# Reading a minibinder's interface with a DUF3617 family protein

The starting design is a 70-residue helical minibinder set against a DUF3617 family protein from Sphingomonadales. Every structure and outcome here is a prediction, with no binding measurement behind it.

Target: MLTALLILAASATGPSADPLAQARAGKVQCVMPNEATKTCMGLTSYKINADGSFETTTTLLIAPQPLITMTVKSPGTVKDGALCGPVNKADFEAALIEMDGKPANDAVVSAVRGQMAGALAPMDGKMGCGTEAPDGTVTVTLDGVAHPEMTQKTKWVNPGDGYKVGQ

Starting design: MVEKIKKLIKELKKKDLKKLSFFLYFLYNFASSLFESYEDNDDDDGDEDDEIILKIILFPLEQVKKQLKN

The binder's second helix lays Phe26, Phe30 and Leu34 along a helical stretch of the target, from Ala111 to Met123. Its third helix brings Ile52, Ile56 and Phe59 to a largely nonpolar surface around target Ile62 and Val108. Each variant is made from the reference, the best design up to that point, and compared with it.

## The third helix and the target's strands

Q: Binder Phe59 rests against target Met41, Leu61 through Pro64, and Gln167. What would you expect from F59D?

A: Expect weaker binding. The variant cannot be placed reliably on the target, probably because a small, charged carboxylate is a poor substitute for a ring on this greasy patch.

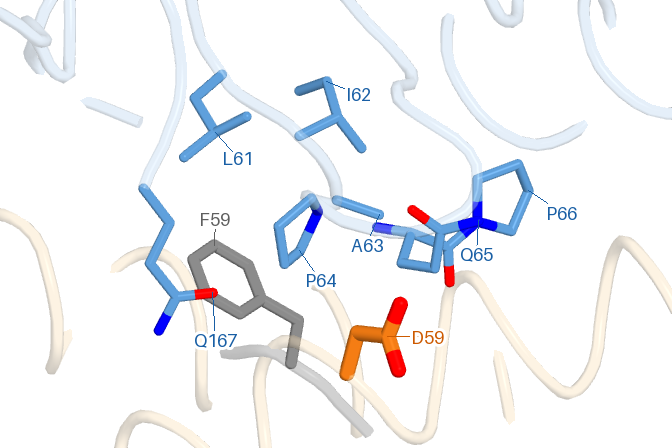
F59D near target Leu61, Ile62 and Pro64, with the old side chain gray, the new one orange and target residues blue. Here and below, any dashes link polar atoms that lie close in one sampled model; some don't hold up in repeat predictions, and the text doesn't count them.

Q: Binder Ile56 sits among target Ile62, Ile68 and Val112. How does I56L fare?

A: It fares worse in the prediction, with no dependable placement. Leucine is just as large and nonpolar but branches farther from the backbone, which suggests that shape matters here.

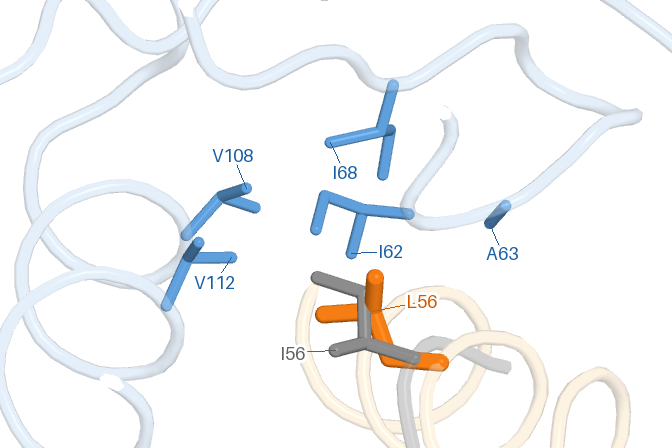
I56L beside target Ile62, Ile68 and Val112.

## Along the second helix

Q: Binder Leu27 touches Met1 and Leu2 at the target's amino terminus. Does L27M weaken the interaction?

A: No, the predicted interaction tightens, and this variant becomes the reference. Met27 only grazes target Met116, while binder Phe59 loses target Met41. A flexible methionine may settle in more easily, but the contacts do not explain the gain.

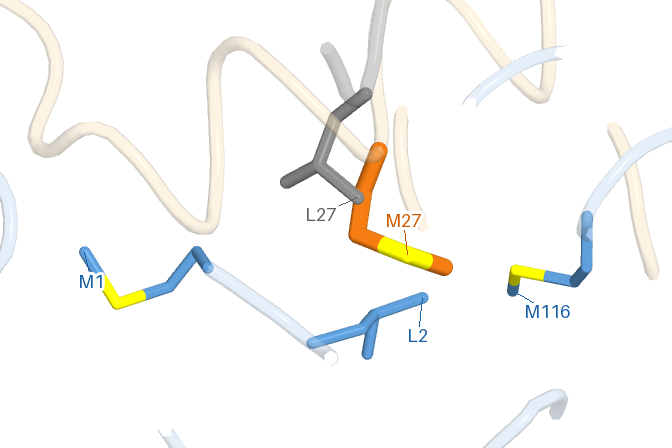
L27M with target Met1, Leu2 and Met116.

Q: Binder Leu34 lies against target Ala111 and Gln115. Following L34K, how does the binder compare?

A: It is predicted to bind worse than the reference. Lys34 merely brushes those residues. Binder Phe30 gains target Ala119 and Phe59 regains Met41, but Phe26 loses Leu120. Lysine probably covers this spot less well, and it finds no acidic partner.

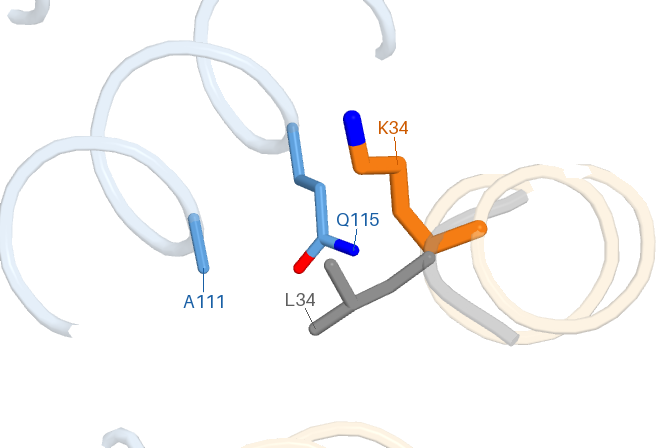
L34K beside target Ala111 and Gln115.

## Across both helices

Q: Binder Phe22 touches target Met123, Glu149 and Met150, with a backbone hydrogen bond to Glu149. Met27, Leu34 and Phe59 sit as just described. What would you expect from F22V+M27T+L34Y+F59G?

A: Expect much weaker binding. No trustworthy arrangement emerges. Removing two interface rings is a plausible cause, and glycine may loosen the helix, but no single edit can be blamed.

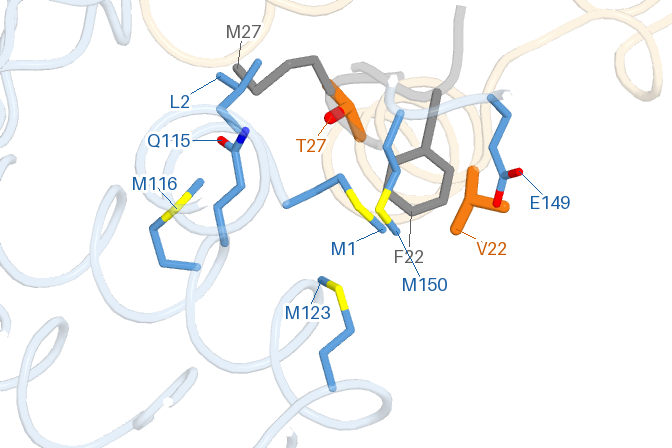
F22V and M27T, from this variant, near target Met116, Met123, Glu149 and Met150.

Q: Return to binder Ile56, among target Ile62, Ile68 and Val112. How does I56Y fare?

A: It fares far worse in the prediction, and its position on the target is uncertain. Since leucine also loses here, a close fit to isoleucine's shape is a likelier explanation than bulk alone.

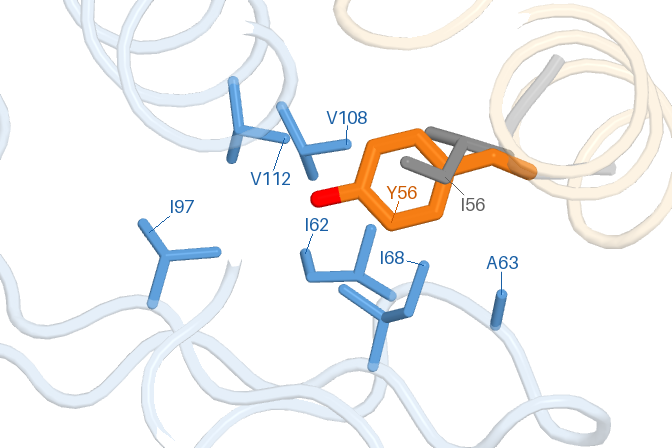
I56Y among target Ile62, Ile68, Val108 and Val112.

## The target's helical face and its neighbours

Q: Binder Ser33 only just reaches target Gln115. Does S33R weaken the interaction?

A: No, the predicted interaction tightens greatly, and this is the new reference. Arg33 hydrogen-bonds to target Gln115 and lies across Gln115, Gly118 and Ala119, while binder Phe30 gains target Val112. Small glycine and alanine residues probably leave room for arginine's long chain as its tip binds the glutamine.

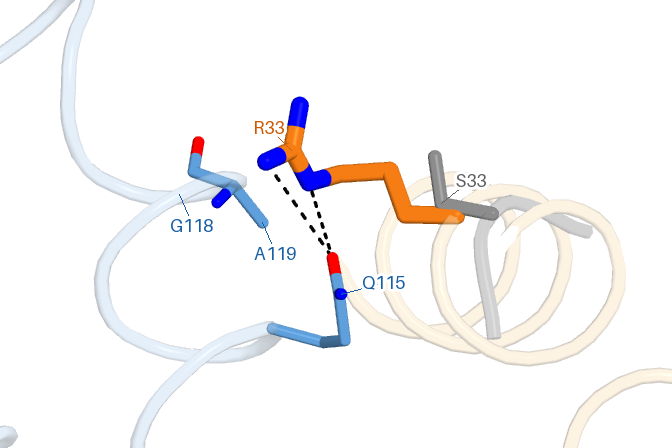
S33R beside target Gln115, Gly118 and Ala119.

Q: Binder Phe30 touches target Val112, Gln115 and Met116, Leu34 meets Ala111 and Gln115, Ile52 meets Met99 and Val108, and Phe59 covers the patch around Ile62. Following F30W+L34M+I52V+F59H, how does the binder compare?

A: It is predicted to bind far worse than the reference. Trp30 trades target Val112 for Ile62 and Ala119, Met34 adds Val112, and Val52 adds Pro66. His59 keeps only Ala63 and Pro64, and binder Phe22 and Phe23 also shed contacts. The retreat at position 59 is a suspect, though the edits cannot be separated.

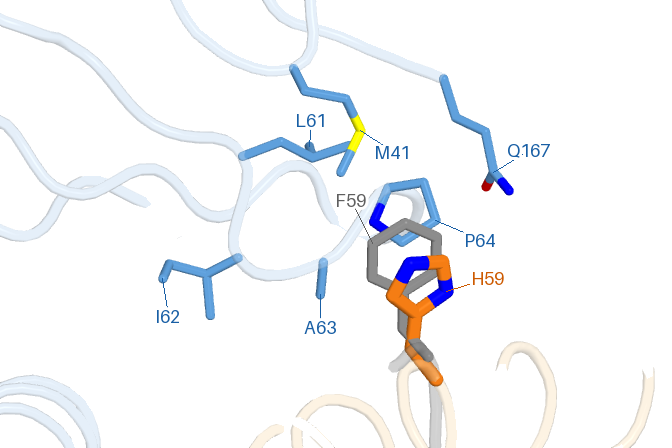
F59H, from this variant, near target Leu61, Ile62, Ala63 and Pro64.

Q: Binder Phe26 touches target Leu2, Met116, Ala119 and Leu120, and Leu34 meets Ala111 and Gln115. Binder Asp49 hydrogen-bonds to target Asn105 and touches Ala107, while Lys55 skims Ala63, Gln65 and Pro66. What would you expect from F26I+L34K+D49G+K55H?

A: Expect much weaker binding, with no reliable placement. L34K already loses on its own, and giving up a ring and Asp49's hydrogen-bonding side chain may add to the cost.

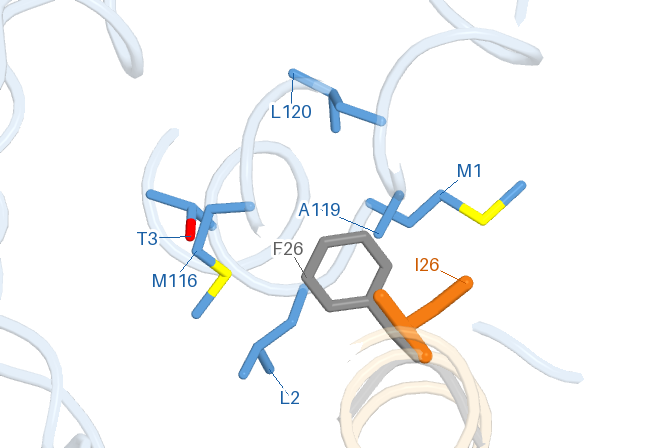
F26I near target Met116, Ala119 and Leu120, with the variant laid onto the earlier design's pose.

Q: Binder Ile52 nestles against target Met99 and Val108. How does I52W fare?

A: It fares far worse in the prediction. Trp52 touches the same residues, while binder Phe22 loses target Met1 and Phe23 loses Leu2. The large ring may shift the binder, but the local contacts show no clear cause.

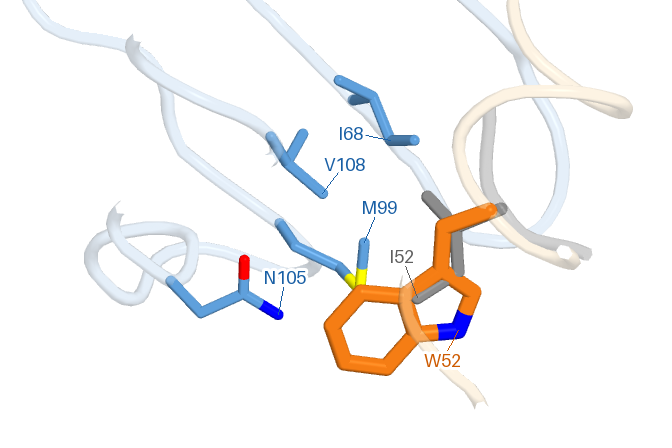
I52W beside target Met99 and Val108.

## The rim of the interface

Q: Binder Gln63 hydrogen-bonds to target Gln167, while binder Leu24, Gln67 and Lys69 have no lasting contact. Does L24M+Q63K+Q67E+K69Q weaken the interaction?

A: No, the predicted interaction tightens, and all four edits pass into the reference. Met24 reaches target Met32, and Lys63 gives up the hydrogen bond to lie against target Met41. Glu67 and Gln69 stay clear of the target. Binder Phe30 gains target Ile62, while Phe22 loses Glu149. Wider nonpolar contact may help, but the credit belongs to the set.

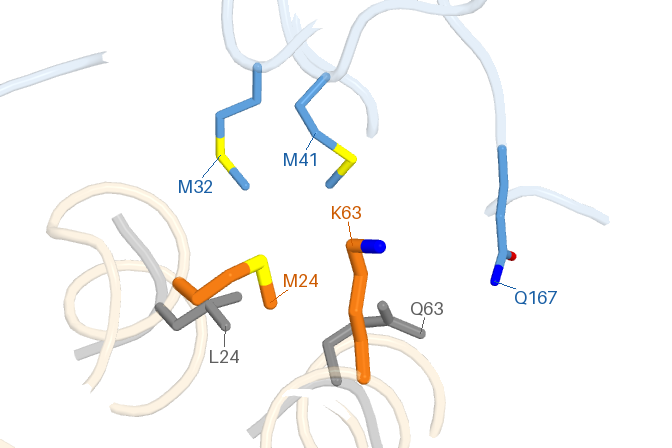
Q63K and L24M with target Met32, Met41 and Gln167.

## The middle of the interface

Q: Binder Phe30 now spans target Ile62, Val112, Gln115 and Met116. Lys55 skims the target around Gln65, Ile56 meets Ile62 and Ile68, and Lys63 meets Met41. Following F30W+K55I+I56L+K63R, how does the binder compare?

A: It is predicted to bind far worse than the reference and finds no convincing position. I56L is unfavorable alone, and tryptophan may crowd position 30, though that edit is never isolated.

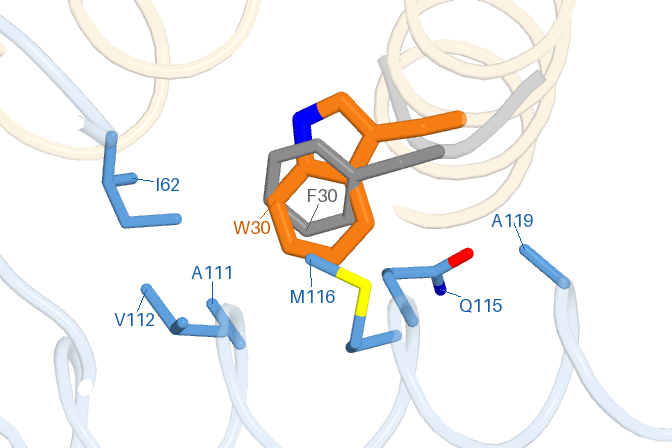
F30W, from this variant, among target Ile62, Val112, Gln115 and Met116.

Q: Binder Phe26 covers target Met116, Ala119, Leu120 and Met123. Binder Ser37 lightly touches target Gln115, Ile53 brushes Ala107 and Ala111, and Lys55 skims the region around Gln65. What would you expect from F26Q+S37T+I53Y+K55V?

A: Expect much weaker binding. The placement is again unreliable. A polar amide seems ill suited to Phe26's nonpolar bed, but the other edits may contribute.

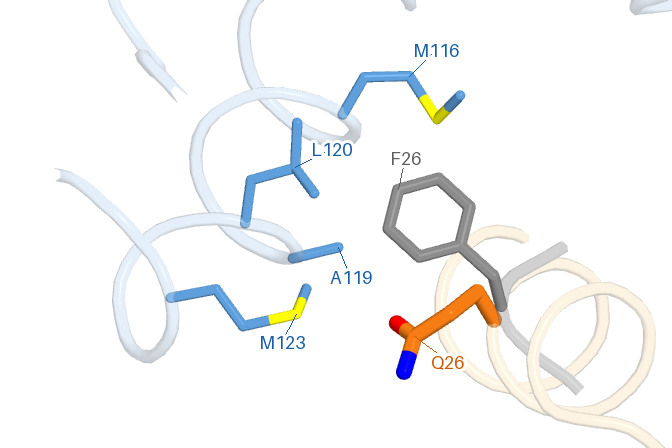
F26Q, from this variant, near target Met116, Ala119, Leu120 and Met123.

Q: Binder Phe22 touches target Met123 and Met150, and Phe23 touches Met32 and Met41. Leu34 and Ile56 keep the partners last described. How does F22N+F23L+L34M+I56L fare?

A: It fares far worse in the prediction, without a credible arrangement on the target. It repeats I56L and removes rings that likely suit methionine's polarizable side chain, so several causes are possible.

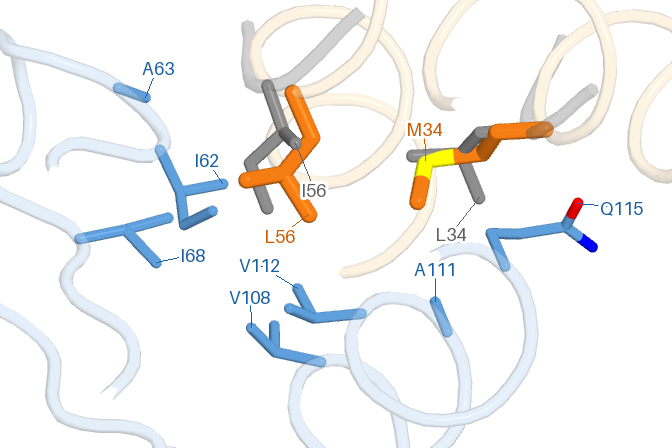
I56L and L34M, from this variant, near target Ile62, Ile68, Ala111 and Gln115.

Q: Binder Phe30 bridges target Ile62 and the helical residues Val112, Gln115 and Met116. Does F30L weaken the interaction?

A: Yes, it greatly weakens the predicted interaction. Leu30 keeps only Gln115 and Met116. Binder Ile53 gains target Ala111, but Phe22 loses Met123 and Met27 loses Met116. Leucine seems too small to link the target's strand and helix.

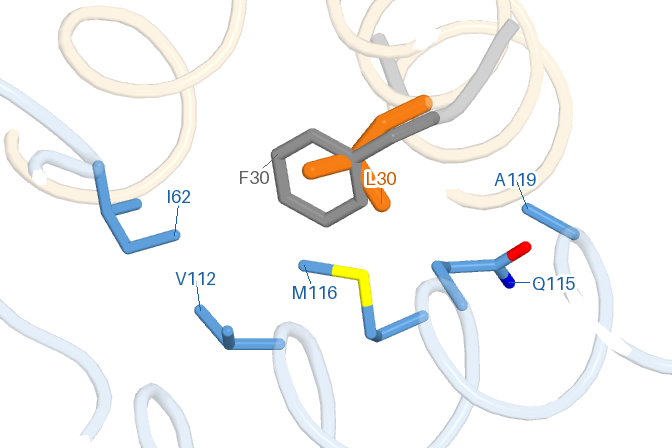
F30L among target Ile62, Val112, Gln115 and Met116.

Q: Binder Phe26 covers target Met116, Ala119, Leu120 and Met123, and Arg33 hydrogen-bonds to Gln115. Lys55 skims the region around target Gln65, and Lys63 meets Met41. Following F26I+R33L+K55V+K63F, how does the binder compare?

A: It is predicted to bind far worse than the reference. Ile26 keeps only Leu120 and Met123, and Leu33 retains arginine's neighbours without the hydrogen bond. Val55 and Phe63 touch what their predecessors did, and binder Phe22 regains its backbone hydrogen bond to target Glu149. The losses at 26 and 33 are plausible causes, though neither is isolated.

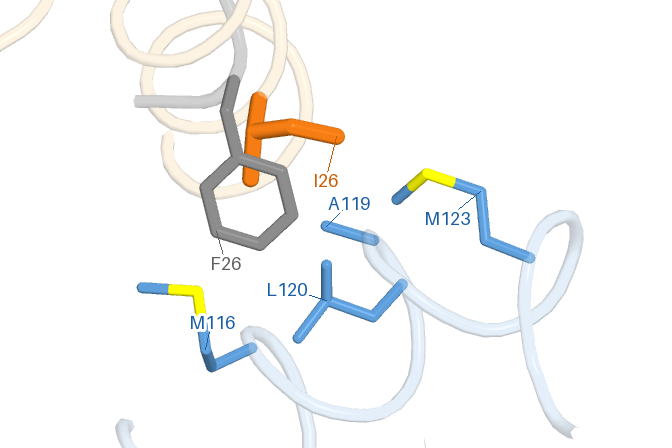
F26I, from this variant, beside target Met116, Ala119, Leu120 and Met123.

## The whole interface

The best design carries L24M+L27M+S33R+Q63K+Q67E+K69Q. It is predicted to bind far better than the start, with a confidently modelled interface.

Final design: MVEKIKKLIKELKKKDLKKLSFFMYFMYNFASRLFESYEDNDDDDGDEDDEIILKIILFPLEKVKKELQN

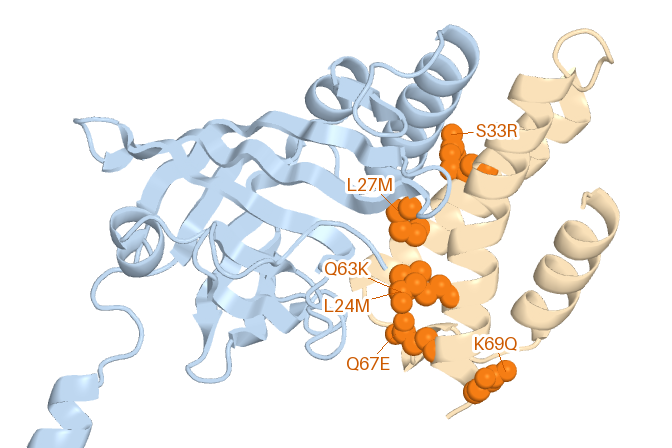
The final complex, with the target pale blue, the binder pale orange and side chains that differ from the start as orange spheres.

The predictions favor a nonpolar core with closely fitted shapes. Single edits support keeping binder Phe30 between the target's strand and helix, Phe59 on the patch around target Ile62, compact isoleucines at 52 and 56, and leucine at 34. Binder Phe22, Phe23 and Phe26 cover a methionine-rich surface and Asp49 bonds to target Asn105, but these are changed only in groups, so their individual worth is less certain.

Around that core, the predictions favor long, flexible binder side chains: above all Arg33, reaching target Gln115, then Met27, and, as part of a set, Met24 and Lys63. They disfavor aspartate at 59, lysine at 34, large rings at 52 or 56, and even a seemingly mild change to leucine at 30 or 56.